Researcher: The target is a polymerase nucleotidyl transferase domain-containing protein from the Parcubacteria group. The site poses a mixed problem: a greasy strip runs between a cluster of arginines and a scatter of acids. One small protein has to satisfy all three. These are the sequences, each numbered from its first residue.

Target: MVKKVLPENIIKAAKSFRSSLENDRILIDSMIIFGSQAKGNTRPESDIDICVVSPSFGRNDLEEMQMLFRKARRVDSRIEPYPLNPKNLKEVDNPIVSEILSWGVLV
Starting minibinder: MSEEIKKELAKIKKKALKRLGPGGLSPDVIEMFDRALAAVAEDAEEEGQEPDEEALAFYLKFLLRVARRFLARRRRR

The predicted pose of the binder on its target:
Amino acid sequence: MVKKVLPENIIKAAKSFRSSLENDRILIDSMIIFGSQAKGNTRPESDIDICVVSPSFGRNDLEEMQMLFRKARRVDSRIEPYPLNPKNLKEVDNPIVSEILSWGVLV
Amino acid sequence: MSEEIKKELAKIKKKALKRLGPGGLSPDVIEMFDRALAAVAEDAEEEGQEPDEEALAFYLKFLLRVARRFLARRRRR
Repeated sequence: MVKKVLPENIIKAAKSFRSSLENDRILIDSMIIFGSQAKGNTRPESDIDICVVSPSFGRNDLEEMQMLFRKARRVDSRIEPYPLNPKNLKEVDNPIVSEILSWGVLV
Repeated sequence: MSEEIKKELAKIKKKALKRLGPGGLSPDVIEMFDRALAAVAEDAEEEGQEPDEEALAFYLKFLLRVARRFLARRRRR
């Protein structure tokens, strides 16, 4: 993963999302922007793909994804969240994990 | 669940299944889709309003991400 300079509005959206999760006491190890925003091939309406890495995730994928989507929608509806447990960042045969490791941008 | 919400969710399910392609039509994927749709329907009912196009696009993103995560987990055996 690398640090890149992303547009200010993208960083603000990600930071607002992080704050929303932290207000609900979700422990966040890292937040990683991936997808088109990380690759730099965006349009004005492009999604903001955000991987949320937390040791709290991995117990019930549907419930965790639903909770993240609910919060994302209230923060910035362009955000498309993806929960990961830190242990799962090793699963390179998962296409999303492989993309995050190749192109991901730490927030 | 209101009839309008049912109609809109049926459209979203159809769009999501089309984007997943033939491999997304297995009984396992359809069952997972129905569970995810139930979660979306619960959110829409709690809002108390008909979802607008932005909300529907957001629900579609949710459904696709859940489906692809489920498929990725199955394929890693």

Modeller: One caution first: the structures and the binding outcomes here are all computed, and none has been measured. In the model, two binder helices do the work. On helix 3, the binder's F58, F62 and V66 cover the greasy strip, which includes the target's L62, M65 and F69. Also on helix 3, the binder's K61, R65, R69, R73 and R76 face target acids. On helix 2, the binder's D43 and E47 pair with the target's R70 and R73. This design is the first parent.

Researcher: Take three mutations together: E to R at position 47, K to E at position 61 and F to W at position 62. What happens?

Modeller: Predicted affinity falls sharply, so the parent stays. In the parent, E47 forms a salt bridge with the target's R73, K61 does so with the target's D47, and F62 packs against L62, M65, Q66 and F69. The variant has no reliable docked pose, so its new contacts can't be read. A likely factor is charge, since two of the mutations put like charges face to face, but the three can't be separated.

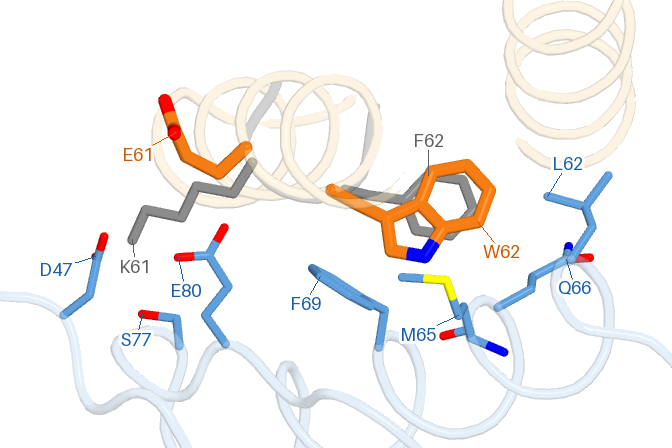
Close-up of F to W at position 62 and K to E at position 61, laid onto the parent's pose, with the old side chains gray, the new ones orange, and target residues D47, L62, M65, Q66, F69, S77 and E80 blue. Each close-up shows one of several predicted models, with close polar atoms joined by dashes; some don't hold up in repeat predictions, and the text doesn't count them.

Researcher: Now F to Y at position 58 with A to E at position 72, both on helix 3.

Modeller: This variant is expected to help, and it becomes the parent. F58 packs on the target's F69, A72, R73 and S77. Y58 keeps most of that packing, and its side chain adds hydrogen bonds to the backbone of F69, R73 and I79. At position 72, a faint touch on the target's N94 becomes real packing. Tyrosine probably suits a spot that is part greasy and part polar, though the pair shares the credit.

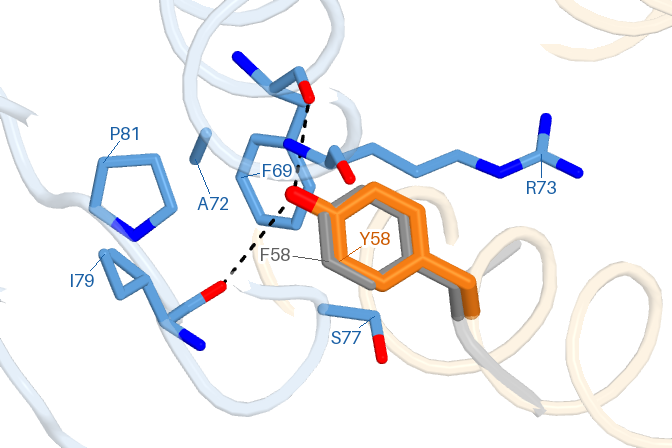
Close-up of F to Y at position 58, with target residues F69, A72, R73, S77, I79 and P81.

Researcher: Next, E to A at position 46 on helix 2, with Y to W at position 59 and R to M at position 69 on helix 3.

Modeller: Predicted affinity rises, and the parent changes again. Position 46 has no steady contact either way. W59 gives up a hydrogen bond to the target's R73 and only grazes F69, R70 and R73. M69 loses R69's salt bridge with the target's D61 and its hydrogen bond to the backbone of P83, yet still packs on D61, M65, Y82 and P83. Perhaps a nonpolar side chain is enough beside M65 and P83, but nothing here isolates one mutation.

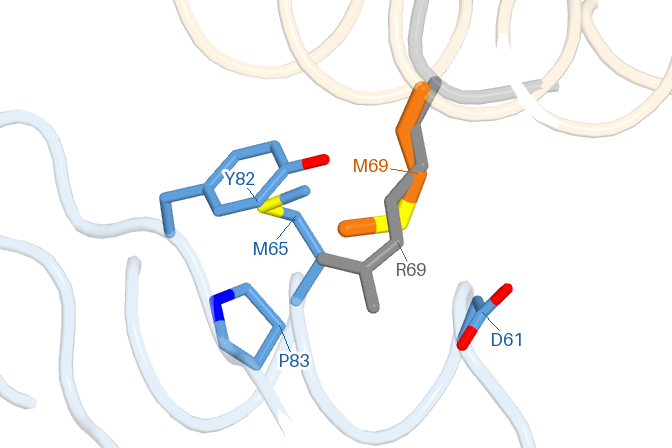
Close-up of R to M at position 69, with target residues D61, M65, Y82 and P83.

Researcher: What about P to L at position 51, in the loop between the helices, plus R to K at position 73 on helix 3?

Modeller: It is expected to help, and it is carried forward. L51 touches nothing steadily, and neither did P51. K73 keeps the salt bridge with the target's D61 but loses the packing there. Elsewhere, W59 now packs on the target's F69 and R70, and A36 on L62, while E47 loses its salt bridge with R73. These contacts are a trade, and they don't clearly explain the gain.

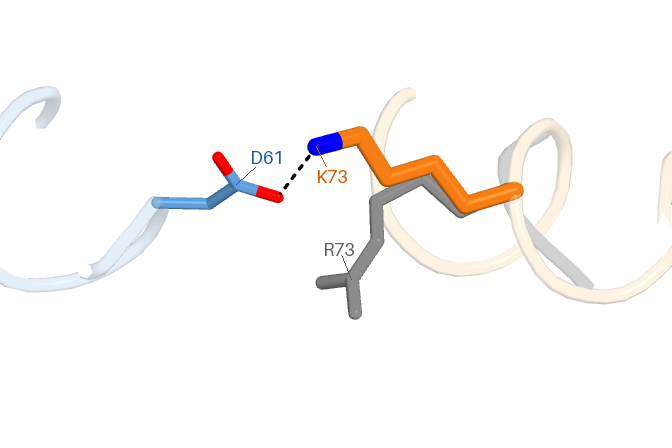
Close-up of R to K at position 73, with target residue D61.

Researcher: Then A to K at position 55 and K to E at position 61, both on helix 3.

Modeller: Predicted affinity drops a long way, and the parent is kept. A55 only brushes the target's R73, whereas K61 holds a salt bridge with the target's D47 and packs on E80. With the mutations in place, the model settles on no dependable pose. Charge again looks like the problem: E61 would face two acids, and K55 would sit near an arginine.

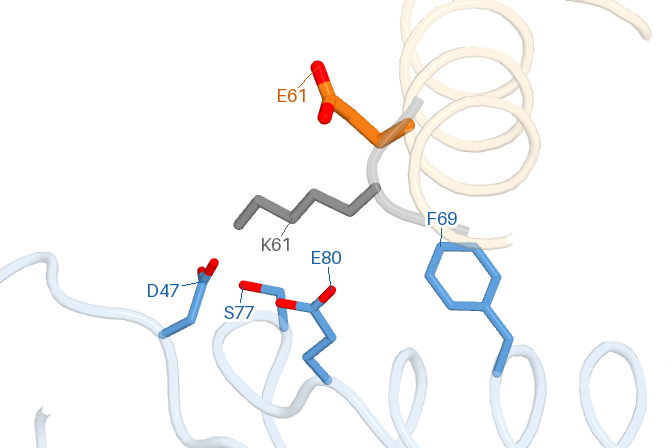
Close-up of K to E at position 61, with target residues D47, F69, S77 and E80.

Researcher: Consider a single mutation, Y to G at position 58.

Modeller: It is expected to hurt, so the parent stands. Y58's hydrogen bonds to the backbone of the target's F69 and R73 vanish, and its packing shrinks to a light touch on F69. W59 also loses its packing on F69 and R70. Some helix 2 contacts return, including E47's salt bridge with the target's R73, but they don't make up the difference. Glycine has no side chain to fill the space, and here no second mutation shares the blame.

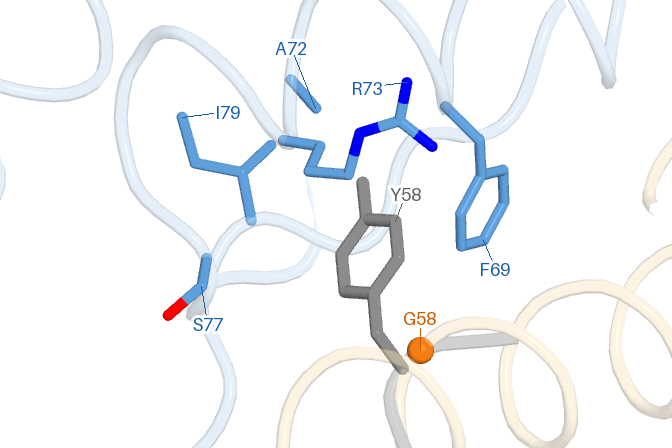
Close-up of Y to G at position 58, with target residues F69, A72, R73, S77 and I79.

Researcher: Would the neighbouring aromatics tolerate W to F at position 59 together with F to Y at position 62?

Modeller: No, predicted affinity falls heavily, and the parent is unchanged. F59 loses W59's packing on the target's F69 and R70. Y62 still packs on M65, Q66 and F69 but lets go of the target's L62. Tyrosine's polar group may be unwelcome in so greasy a place, though the smaller ring at 59 could matter just as much.

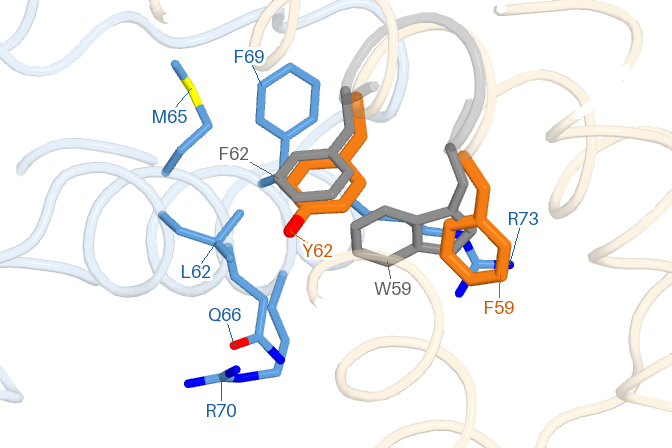
Close-up of F to Y at position 62 and W to F at position 59, with target residues L62, M65, Q66, F69, R70 and R73.

Researcher: On helix 2, D43 has a salt bridge with the target's R70. What does D to A at position 43 do?

Modeller: Predicted affinity rises, and this single mutation makes the new parent. The salt bridge goes, but A43 packs on the target's Q66. Nearby, A39 packs on L62 and its backbone hydrogen-bonds to Q66, while E47 packs on R70. A small, uncharged residue seems to suit this stretch better than an acid, perhaps because E47 still supplies negative charge to the arginines.

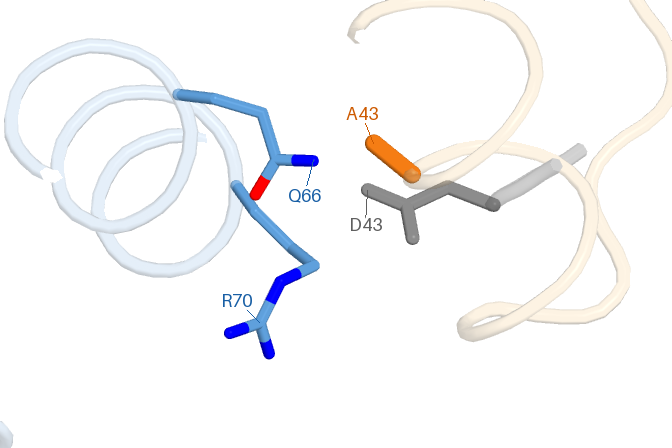
Close-up of D to A at position 43, with target residues Q66 and R70.

Researcher: Staying on helix 2, try F to I at position 33 with E to D at position 47.

Modeller: The variant is expected to help, and it becomes the parent. Position 33 makes no steady contact before or after. E47 has salt bridges with the target's R70 and R74, while D47 reaches R70, R73 and R74, at the cost of packing on R70. E42 also gains a hydrogen bond to Q66, and Q49 packs on R73. An acid facing three arginines is a plausible source of the gain, though I33 can't be ruled out.

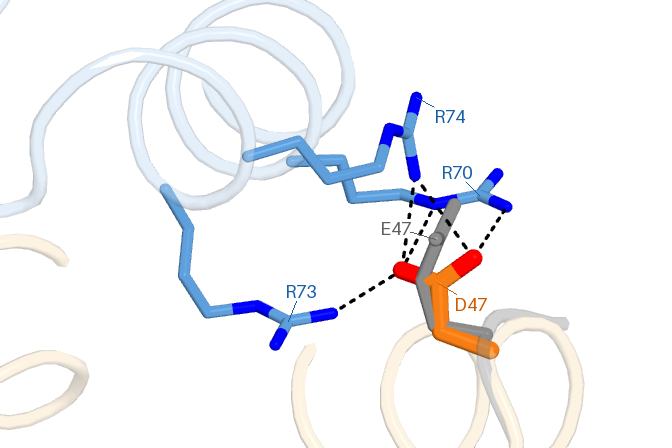
Close-up of E to D at position 47, with target residues R70, R73 and R74.

Researcher: And E to D at position 42 on helix 2, with K to R at position 73 on helix 3?

Modeller: Predicted affinity barely moves, so the parent is retained. D42 loses E42's hydrogen bond to the target's Q66 and only skims it. R73 keeps the salt bridge with the target's D61 and adds packing. Both mutations preserve charge, which may be why so little changes.

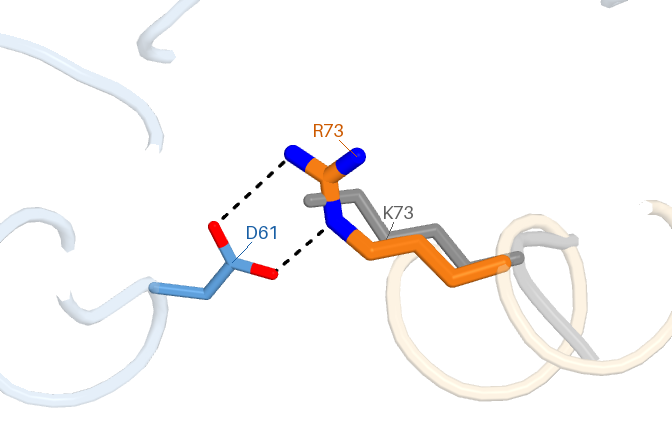
Close-up of K to R at position 73, with target residue D61.

Researcher: Next come Q to L at position 49 in the loop, and E to H at position 54 and F to R at position 62 on helix 3.

Modeller: Predicted affinity collapses, and the parent remains. Q49 packs on the target's R73, E54 lightly touches S77, and F62 covers L62, M65, Q66 and F69. The variant's pose can't be trusted. R62 is the likeliest culprit, since it would bring a charge to a greasy patch, but it doesn't act alone.

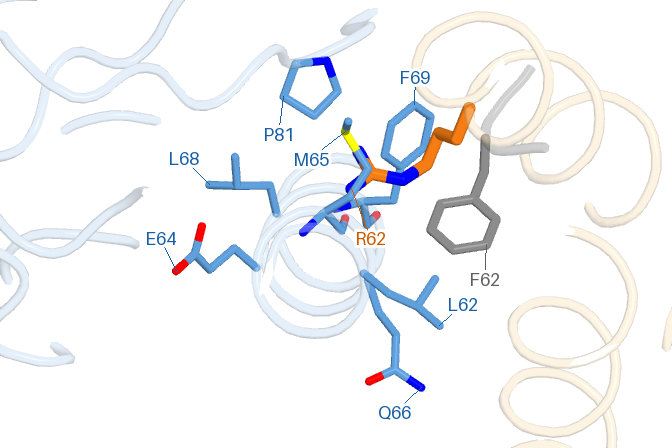
Close-up of F to R at position 62, laid onto the parent's pose, with target residues L62, E64, M65, Q66, L68, F69 and P81.

Researcher: How about D to E at position 47 and R to A at position 65?

Modeller: It is expected to hurt, and the parent holds. E47 keeps salt bridges with the target's R70 and R74 but loses the one with R73. On helix 3, R65 has salt bridges with D49 and E80, hydrogen bonds to the backbone of E80 and P81, and broad packing; A65 keeps only packing on F69. Losing a positive charge beside two acids probably costs the most, though the longer acid at 47 may add to it.

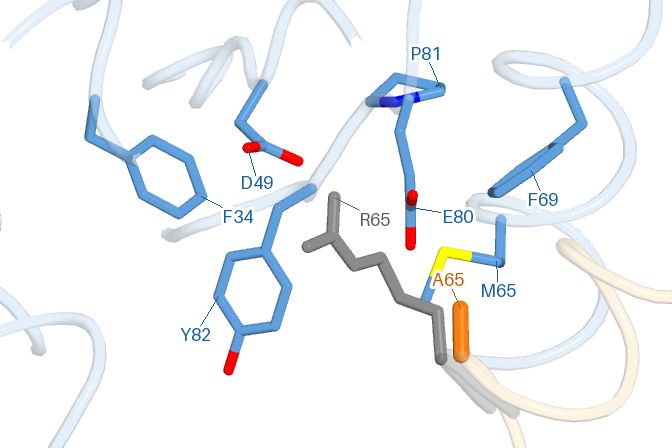
Close-up of R to A at position 65, with target residues F34, D49, M65, F69, E80, P81 and Y82.

Researcher: Helix 2 again: A to V at position 39 and D to W at position 47.

Modeller: Predicted affinity falls, and the parent stays in place. V39 still packs on the target's L62 and Q66, but its backbone hydrogen bond to Q66 is gone. W47 packs on R70 and forms none of D47's three salt bridges. Tryptophan can't replace an acid's charge, which fits the loss, though V39 may contribute.

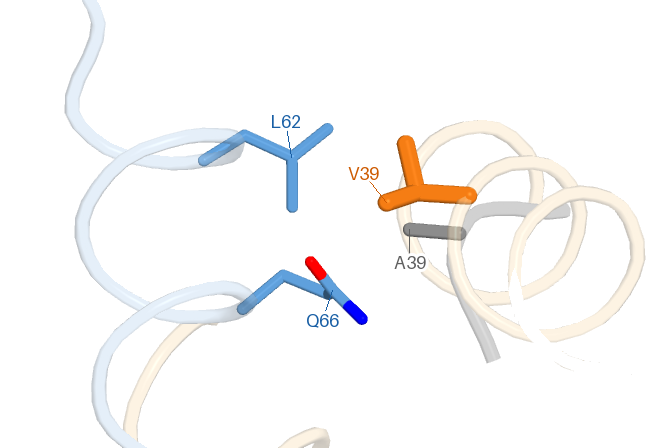
Close-up of A to V at position 39, with target residues L62 and Q66.

Researcher: Could A to F at position 36 on helix 2, with E to Q at position 54 on helix 3, find more to hold?

Modeller: Apparently not: predicted affinity plunges, and the parent is kept. Both original residues make only light contact, A36 with the target's L62 and E54 with S77. No convincing pose emerges for the variant. Phenylalanine may simply be too big at 36, but the contacts can't confirm that.

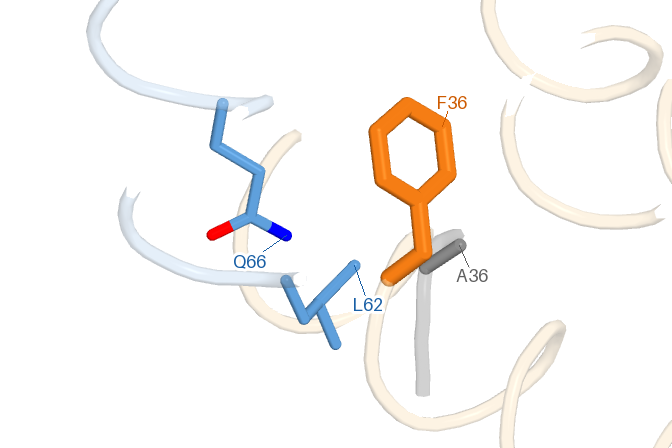
Close-up of A to F at position 36, with target residues L62 and Q66.

Researcher: Now D to N at position 47 and Y to F at position 58.

Modeller: This pair is expected to hurt, so the parent carries on. N47 has no steady contact in place of D47's three salt bridges. F58 packs on the target's F69, R73 and S77 just as Y58 does, but without the hydrogen bonds to the backbone of F69 and R73. Lost charge and lost polarity both fit the result, and their shares are unknown.

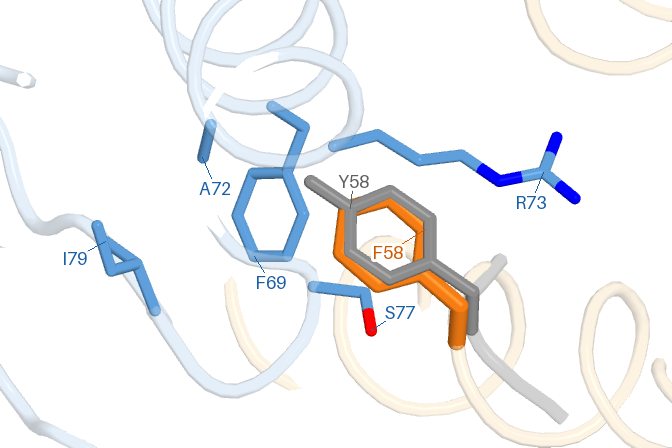
Close-up of Y to F at position 58, with target residues F69, A72, R73, S77 and I79.

Researcher: What of Q to Y at position 49 and F to L at position 62?

Modeller: Predicted affinity falls, and the parent is not replaced. Y49 packs on the target's R73, as Q49 does. L62 in the binder still packs on M65, Q66 and F69 but misses the target's own L62. A39 and E42 also lose their contacts with the target's Q66. Leucine is greasy but lacks an aromatic ring, which may be what counts here.

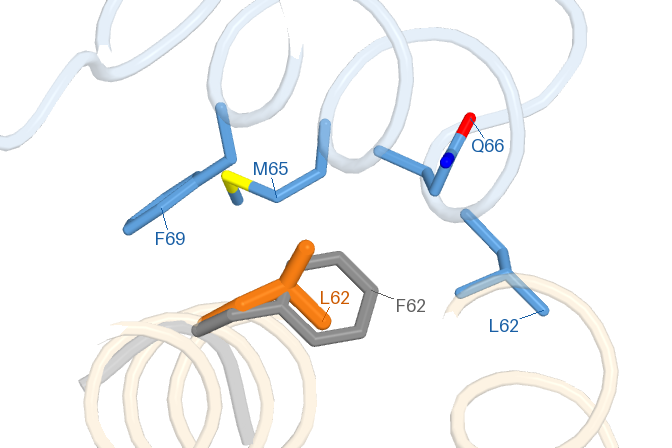
Close-up of F to L at position 62, with target residues L62, M65, Q66 and F69.

Researcher: And Q to L at position 49, with L to I at position 71 and R to K at position 75 on helix 3?

Modeller: The prediction is essentially level, so the parent is not displaced. L49 only grazes the target's R73, and position 71 has no steady contact either way. K75 loses R75's salt bridge with the target's D93 and its hydrogen bond to the backbone there. Those contacts may contribute little, unless another of the mutations compensates.

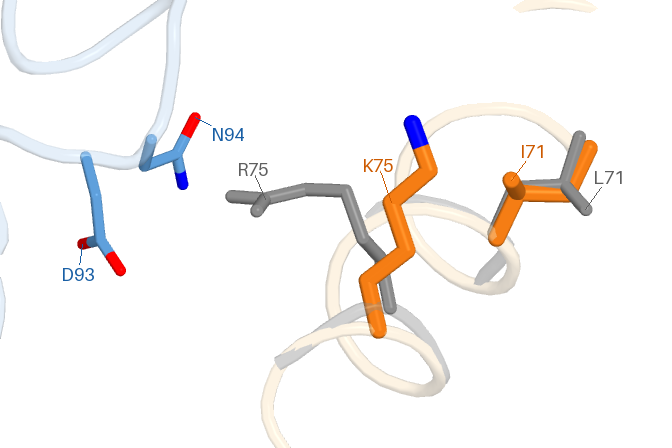
Close-up of R to K at position 75 and L to I at position 71, with target residues D93 and N94.

Researcher: Which design ends up ahead overall?

Modeller: The parent set by F to I at position 33 and E to D at position 47, which also carries all the earlier accepted mutations. It is predicted to bind far better than the starting design.

Best design: MSEEIKKELAKIKKKALKRLGPGGLSPDVIEMIDRALAAVAEAAEADGQELDEEALAYWLKFLLRVARMFLEKRRRR

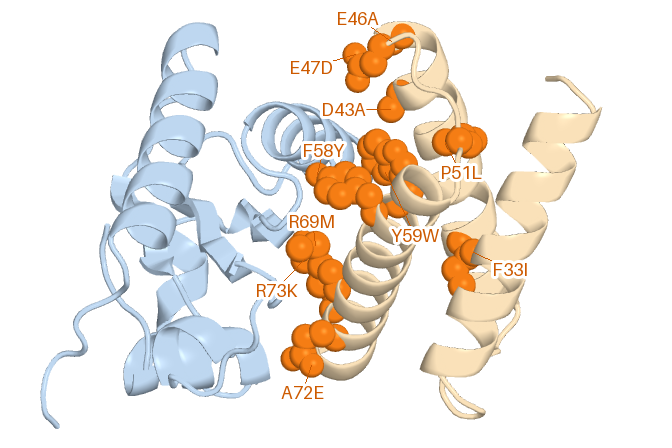
The whole complex of the best design, with the target pale blue, the binder pale orange, and the side chains that differ from the start shown as orange spheres.

Researcher: So what does this target want from a binder?

Modeller: The predictions favor an aromatic core on helix 3. Position 62 looks best as phenylalanine: W, Y, R and L all appear in variants that lose, though always with other mutations. Position 58 wants a ring with a polar group. Glycine alone hurts there, and the switches between F and Y point the same way without isolating it. Tryptophan at 59 is favored more tentatively.

Around that core, charge should oppose charge. Position 47 on helix 2 wants an acid for the target's R70, R73 and R74, with aspartate tentatively ahead of glutamate; R, N and W all sit in losing variants. Positions 61 and 65 want positive side chains facing the target's D47, D49 and E80. Position 73 needs a positive charge for D61, and lysine or arginine seems to serve.

More charge is not always better, though. Alanine at 43 is expected to help by itself despite losing a salt bridge, and methionine at 69 appears in a variant that gains. Small residues look safest at 36 and 39, though that evidence comes from paired mutations.

What to avoid, then, is an acid at 61, a charge at 62, an empty position 58, and bulk at 36.